Student: A target helix presents an arginine to the binder. What is this protein?

Tutor: A bacterial VapC family toxin from a type II toxin-antitoxin system. Every structure and binding effect we discuss is computed, not measured.

Student: The target sequence is: MCWLICCANIPAVAWFDALHEDEELAVSGYVVMELIQGCRNKAEQDRVQRELATYGVVWLSSTDCDQALDVFATYRFSHNAGVLDVLIGQTAVALGVPLHTFNQRHYSFIPGVQTIQPYTKSG

Our starting minibinder, 73 residues long, is: QSISEMSQEQSIAALESIIKEAEANGASASDLASAKQSLRYAQEDAAEGDSPENRNYLRRLVRNSLRILRKYQ

A model of the two together, with the target as the first chain:
């Protein structure tokens, strides 16, 4: 089974991977770029890339990018749609897989997206 | 052979074999660079010791490199 991961940091990704070690996992290339962008130095980037080396990286086709543009244009001002949020959400839609995120409201406006919280926080 | 049963040495040998076959079949520089980086990670982790966690990490590197380089089979 292929899972699309959208996580804000590497510890959450590593935790999820440990729970699904026998399954193929995928991460959006846009998420990888966000993770690298958040690194403060080369050592942090190396750690991120080492953790991500076991995942499949997926990208939108040109047809899927056209759909993402339409979604972005439609919801840009009604829902304050973010560029990367739309690209990530549209990747999950195009693959027909759920998007694992703690930020479900960031994607809820995207037609066809299904979000799953990786685990339940207590309290 | 099942990847899920590979030792660390077997995983490294598999990565080396995957890269060698892909090179022979004209793999792109981009695809080779990724698999060669995985081989370096595998060698570094194996040098630190043998553990279930390291064995599983190396096995995942093998699976991902096979997937990336599958089109050169």
């Amino acid at each position: 089974m292929c899972w699309l991961i959208c996580c804000a940091n590497i510890p959450a990704v590593a935790w999820f991977d440990a729970l699904h070690e026998d399954e193929e996992l995928a991460v959006s290339g846009y998420v990888v770029m966000e993770l690298i962008q958040g690194c403060r130095n080369k050592a942090e980037q190396d750690r991120v890339q080492r953790e991500l080396a076991t995942y499949g990286v997926v990208w939108l086709s040109s047809t899927d990018c056209d759909q993402a543009l339409d979604v972005f244009a439609t919801y840009r001002f009604s829902h304050n749609a973010g560029v990367l949020d739309v690209l990530i959400g549209q990747t999950a839609v195009a693959l027909g897989v759920p998007l694992h995120t703690f930020n479900q409201r960031h994607y809820s406006f995207i037609p066809g997206v299904q979000t799953i919280q990786p685990y339940t926080k207590s309290g | 052979q099942s990847i899920s049963e590979m030792s660390q040495e077997q995983s490294i040998a598999a990565l080396e074999s995957i890269i060698k076959e892909a090179e022979a079949n004209g793999a792109s520089a981009s695809d080779l660079a990724s698999a060669k980086q995985s081989l370096r990670y595998a060698q570094e982790d194996a040098a630190e010791g043998d553990s279930p966690e390291n064995r599983n990490y190396l096995r995942r590197l093998v699976r991902n490199s096979l997937r990336i380089l599958r089109k050169y089979q």

In its third helix, Tyr57 lies against target Thr54 and hydrogen-bonds to the backbone of that arginine, Arg50. Is the Y57W mutant weaker or stronger?

Tutor: Predicted weaker, with no reliable pose. Tryptophan is bulkier and lacks the hydroxyl that probably makes that bond.

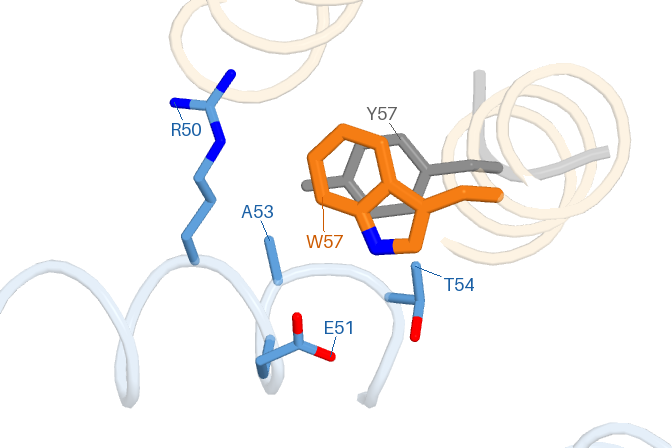
Y57W beside target Arg50 and Thr54, with the old side chain gray, the new one orange and target residues blue. The close-ups each come from a single predicted structure, whose polar contacts are dashed; a bond that most other predictions lack is treated as absent in the text.

Student: Binder Glu44 forms a salt bridge with Arg50, Asn56 has no steady contact, and Asn64 hydrogen-bonds to the target backbone at Ala53 and Tyr55. What is the impact of E44K, N56L and N64F?

Tutor: Predicted binding strength drops sharply, and the pose is uncertain. Lysine may repel Arg50, and phenylalanine cannot make asparagine's hydrogen bonds, but neither effect is isolated.

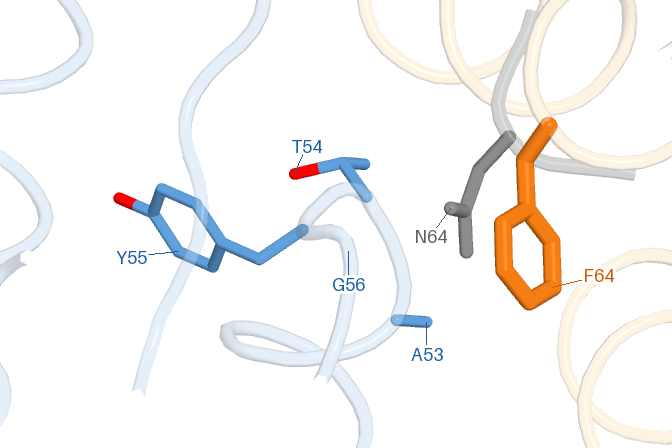
N64F overlaid on the earlier pose, near target Ala53 and Tyr55.

Student: Besides Asn64, the third helix sets Leu61 against target Ala53 and Thr54, and Arg67 against target Gly56. Should L61R, N64R and R67F bind worse than the best design so far?

Tutor: Yes, far worse by prediction, with no dependable placement. Long, charged arginines may suit this close-fitting patch poorly, though any of the edits could contribute.

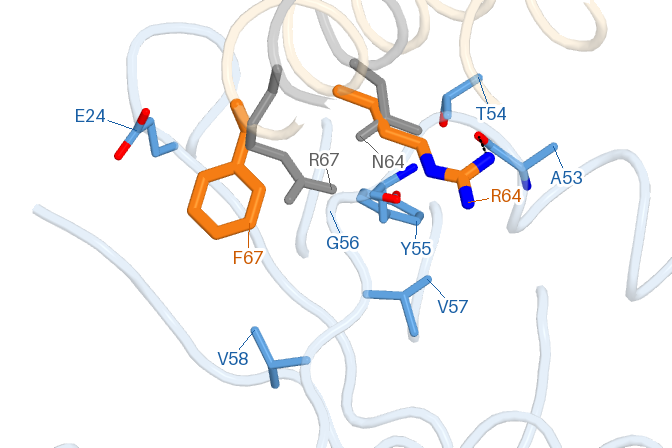
N64R and R67F near target Glu24, Tyr55 and Gly56.

Student: Binder Arg60 touches Thr54 and pairs with target Asp17, while Arg63 grazes target Glu21. With Y57H, R60F and R63N, is binding tightened or loosened?

Tutor: Greatly loosened in the model, which finds no convincing pose. Removing a salt bridge while shortening Tyr57's reach toward Arg50 could explain it.

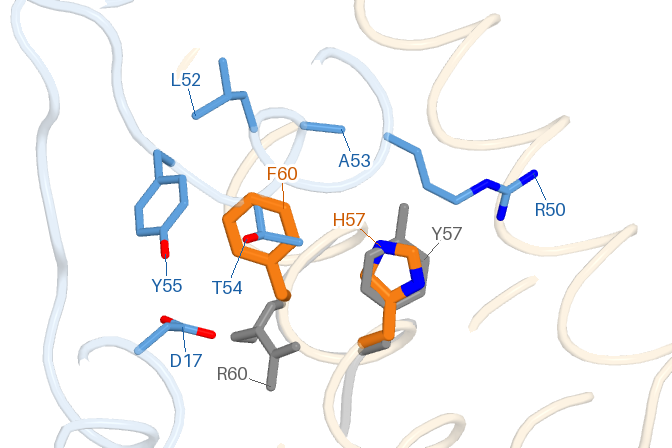
R60F and Y57H overlaid on the earlier pose, near target Asp17 and Arg50.

Student: Binder Asp45 also pairs with Arg50, whereas Leu69 has no lasting target contact. Tell me if D45K, Y57L and L69N compromise binding.

Tutor: Yes, predicted binding is severely compromised, leaving no trustworthy pose. Charge reversal beside Arg50 is one suspect, and losing the tyrosine is another.

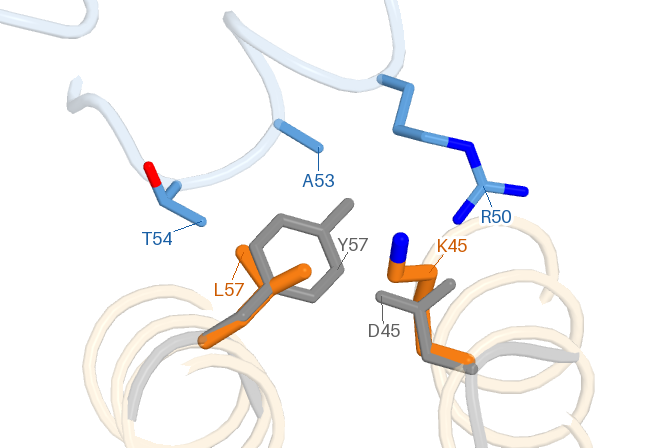
Y57L and D45K overlaid on the earlier pose, near target Arg50 and Thr54.

Student: Does Y57L alone, replacing the tyrosine that touches Arg50 and Thr54, compromise binding?

Tutor: Yes, heavily, and again the predicted pose is unreliable. This edit suffices for a large loss. Since tryptophan also falls short, the position seems to need tyrosine's shape and hydroxyl beyond mere hydrophobicity.

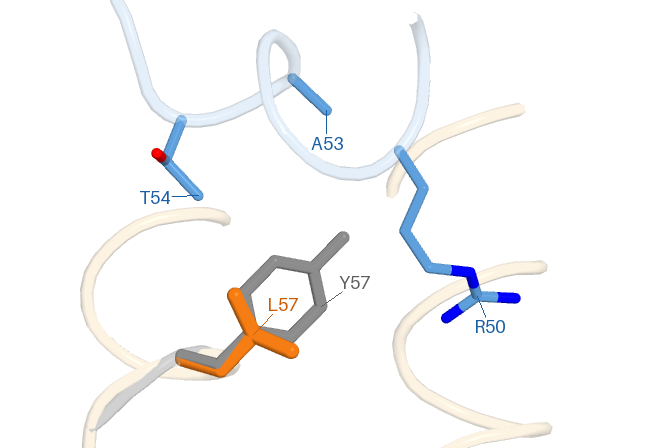
Y57L overlaid on the earlier pose, near target Arg50 and Thr54.

Student: Tyr41, in the binder's second helix, rests on target Gln49, Arg50 and Ala53. Weaker or stronger with Y41M?

Tutor: Much weaker, the prediction says, with no settled pose. Flexible methionine probably cannot replace a broad, flat ring against this helix.

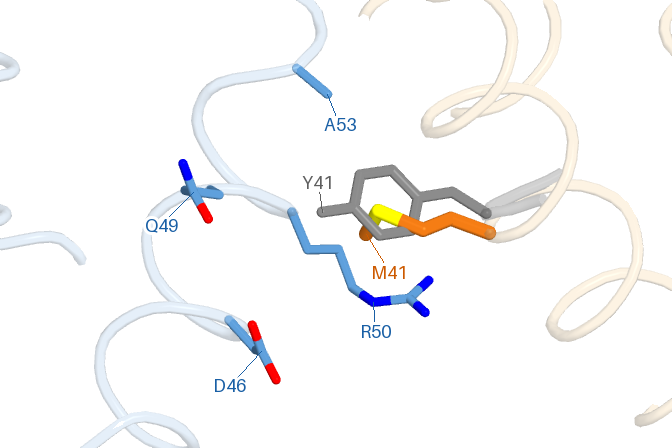
Y41M overlaid on the earlier pose, near target Gln49, Arg50 and Ala53.

Student: Binder Glu44 pairs with Arg50, Arg60 pairs with Asp17, and Leu61 covers Ala53 and Thr54. How do E44D, R60K and L61I affect binding?

Tutor: Predicted strength is about the same, so we keep the starting design. Lys60 retains the salt bridge and Ile61 the packing, presumably because their chemistry is conserved. The shorter Asp44 loses steady contact, suggesting that bridge is dispensable in this combination.

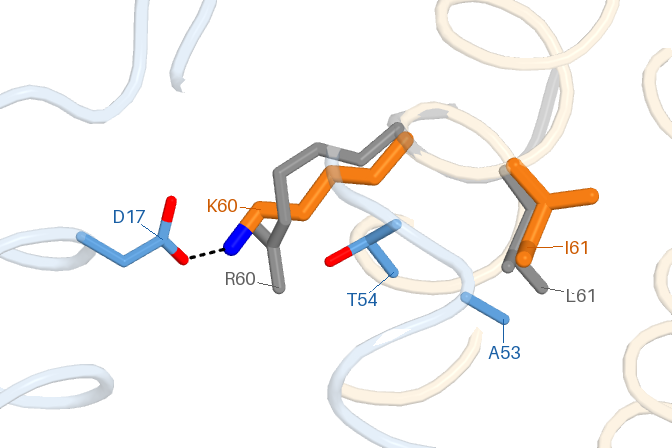
R60K and L61I beside target Asp17, Ala53 and Thr54.

Student: Should L61S, at that same contact with Ala53 and Thr54, bind worse?

Tutor: Yes, it is expected to bind far worse, and no clear pose emerges. Small, polar serine likely leaves uncovered the methyl groups that leucine or isoleucine can bury.

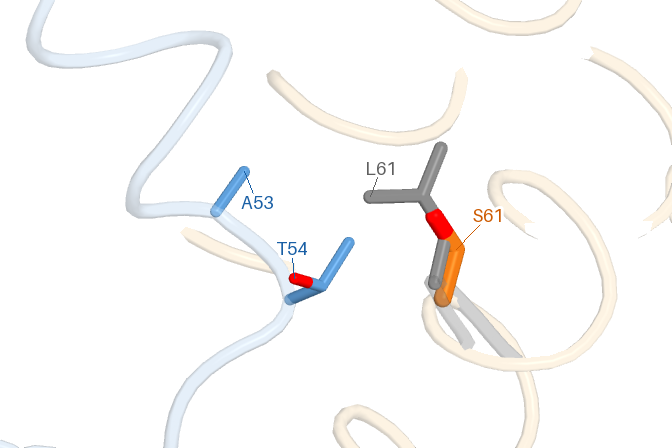
L61S overlaid on the earlier pose, near target Ala53 and Thr54.

Student: Binder Asp45 and Tyr57 engage Arg50, and Arg60 engages Asp17. Do D45L, Y57Q and R60L tighten or loosen binding?

Tutor: They loosen it greatly, by the look of the prediction, and the placement is doubtful. Both charge pairs and the aromatic ring go at once, so the blame cannot be divided.

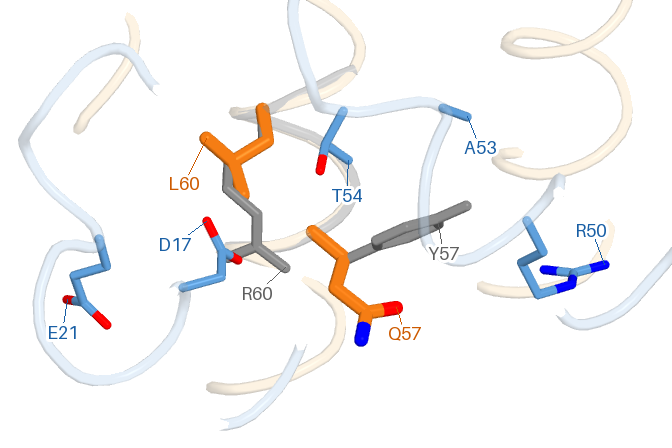
R60L and Y57Q overlaid on the earlier pose, near target Asp17, Arg50 and Thr54.

Student: Tell me if D45E, at the Asp45 salt bridge with Arg50, compromises binding.

Tutor: It doesn't; it strengthens predicted binding, making this the best design so far. Glu45 keeps the bridge. Its extra methylene may ease the reach, and glutamate generally suits helices better than aspartate.

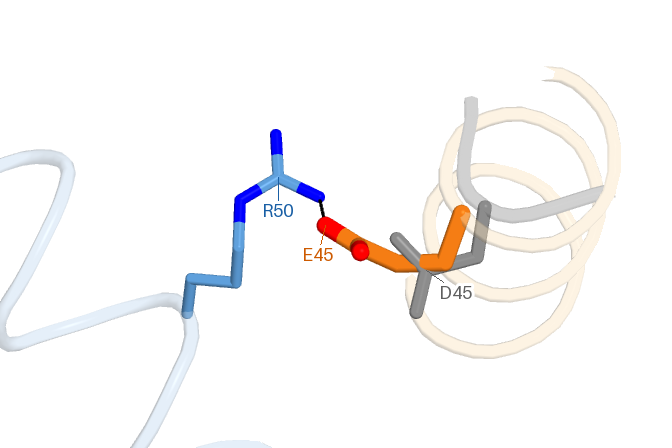
D45E beside target Arg50.

Student: Now binder Tyr41 rests on Arg50 and Ala53, Arg60 touches target Phe16 and Thr54 while pairing with Asp17 and Glu51, and Lys71 has no steady contact. Do Y41V, R60K and K71R compromise binding?

Tutor: Yes, the predicted loss is large, without a credible pose. Losing Tyr41's ring is plausible as the cause, given the methionine result. Lys60 was tolerated earlier, but might serve two acidic partners less well.

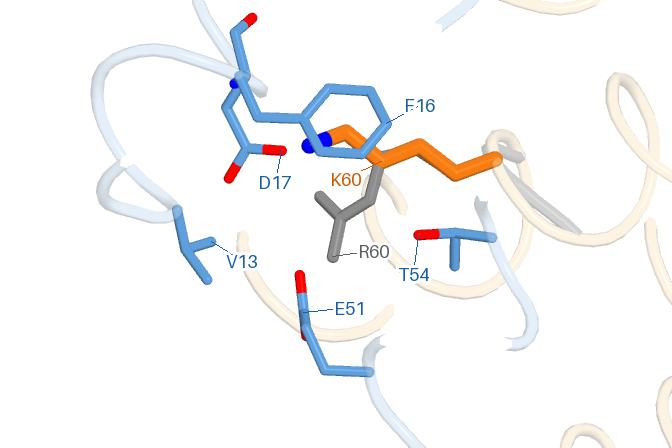
R60K overlaid on the earlier pose, near target Phe16, Asp17 and Glu51.

Student: Gln10 in the binder's first helix, and Ala35 and Glu48 in its second, make no steady target contacts. Weaker or stronger with Q10D, A35L and E48K?

Tutor: Stronger, as modelled, so all three join Glu45 in the best design so far. None gains a steady contact, and binder Arg67 loses a salt bridge with target Glu24. The contacts don't explain the improvement.

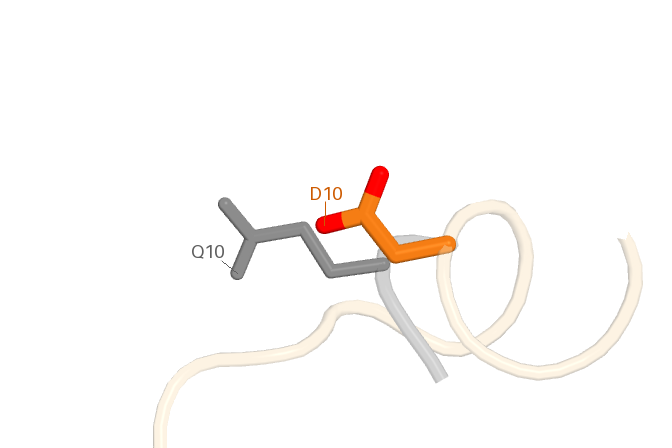
Q10D, with no target residue close enough to draw.

Student: The binder's Asn54, in the third helix, also lacks a steady contact. What is the impact of N54K?

Tutor: Computed binding strength increases, and we carry it forward. Lys54 makes no steady contact either. Lysine favors helices more than asparagine does, so the benefit may be indirect.

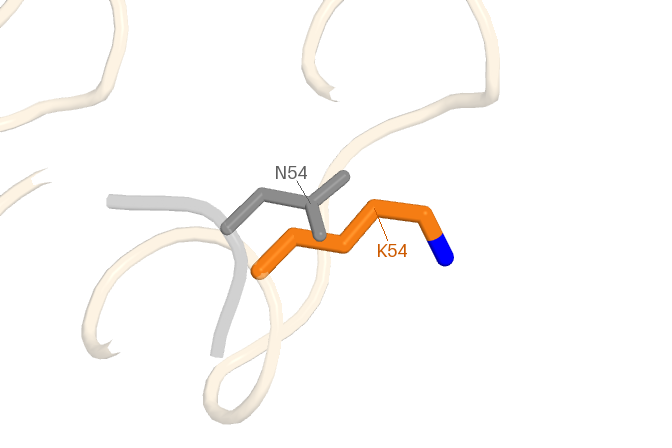
N54K, with no target residue close enough to draw.

Student: In this design, binder Asn56 lies against target Asp17. Should N56D bind worse?

Tutor: Yes, far worse in the prediction. That contact disappears, as do hydrogen bonds from binder Ser2 and Ile3 to target Glu21, although Arg60 gains one to Thr54. The two aspartates probably repel.

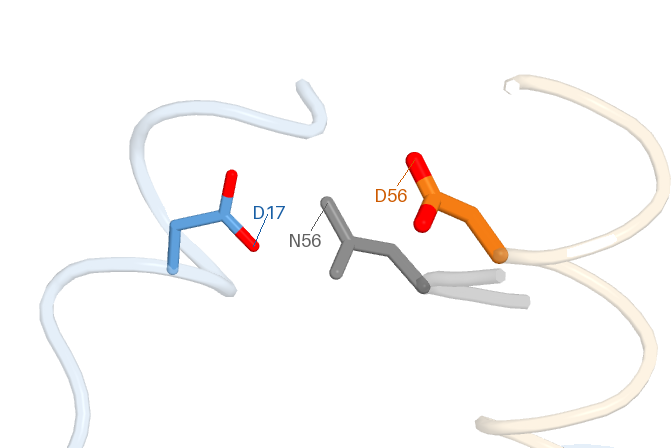
N56D near target Asp17.

Student: With Y41D, where Tyr41 covers Arg50 and Ala53, is binding tightened or loosened?

Tutor: Loosened a great deal, with no firm pose predicted. An acid might attract Arg50, but, as with methionine and valine, the ring's packing surface is gone, which seems to matter more.

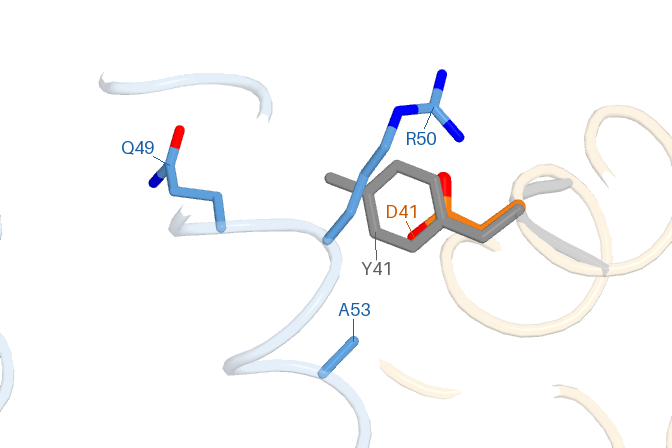
Y41D overlaid on the earlier pose, near target Gln49, Arg50 and Ala53.

Student: Tell me if N56S, at the binder's Asn56 contact with Asp17, compromises binding.

Tutor: Yes, predicted binding suffers, though less than with aspartate. Ser56 loses the contact, the Glu21 hydrogen bonds vanish, and Arg60 leaves Phe16. Serine is neutral but perhaps too short.

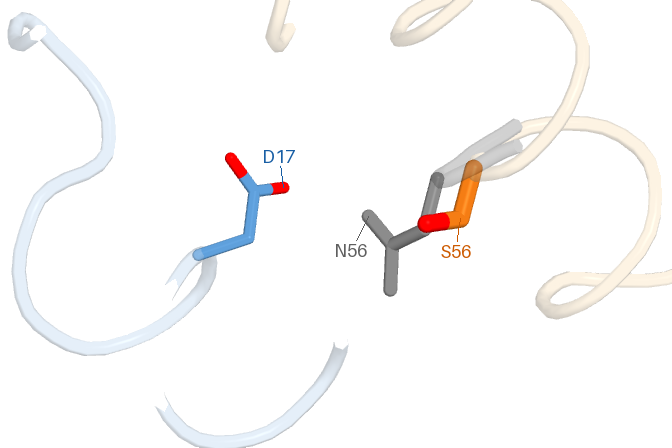
N56S near target Asp17.

Student: Ser38, in the binder's second helix, only brushes target Ala53. Does S38A compromise binding?

Tutor: Yes, greatly, according to the model. Ala38 brushes Thr54 instead, Asn56 leaves Asp17, and Arg60 trades packing on Phe16 for packing on Asp17. The hydroxyl may help position the binder, but so light a contact hardly explains the loss.

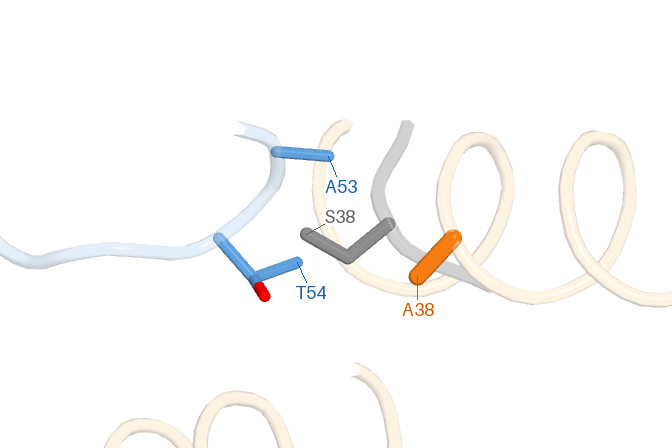
S38A near target Ala53 and Thr54.

Student: And N56Y, where binder Asn56 meets Asp17: weaker or stronger?

Tutor: Predicted much weaker. Tyr56 only skims Asp17, perhaps being too bulky to settle there. Together with aspartate and serine, this suggests a need for asparagine's size and neutral amide.

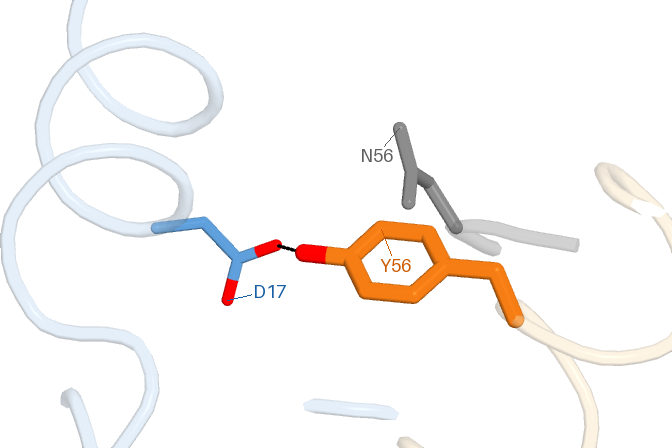
N56Y near target Asp17.

Student: Which design is best overall?

Tutor: The one carrying Q10D, A35L, D45E, E48K and N54K. It is predicted to bind far better than the start, with a confidently modelled interface: QSISEMSQEDSIAALESIIKEAEANGASASDLASLKQSLRYAQEEAAKGDSPEKRNYLRRLVRNSLRILRKYQ

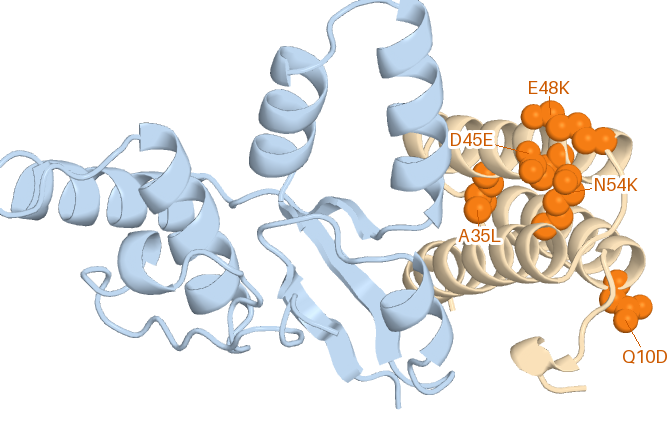
The final complex, with the target pale blue, the binder pale orange and changed side chains as orange spheres.

Student: What does this target want from a binder?

Tutor: The predictions favor close packing around target Arg50, Ala53 and Thr54: binder Tyr41's ring, Tyr57's ring and hydroxyl, and a branched hydrophobic residue at 61. Binder Asn64 hydrogen-bonds to the target backbone at Ala53, Tyr55 and Gly56, though it is never tested alone.

Around that core, they favor complementary charges. Binder Glu44 pairs with Arg50, Arg60 with Asp17 and Glu51, and Arg70 with Glu24. Glutamate is preferred to aspartate at 45, although its bridge is not among the final contacts. Binder Asn56 and Ser38 are worth keeping, and positions outside the interface can help.

They disfavor replacing either tyrosine, putting serine at binder position 61, or placing an acid, a shorter side chain or a bulky ring at 56. Positive charges facing Arg50 also look risky, though that evidence comes only from combined edits.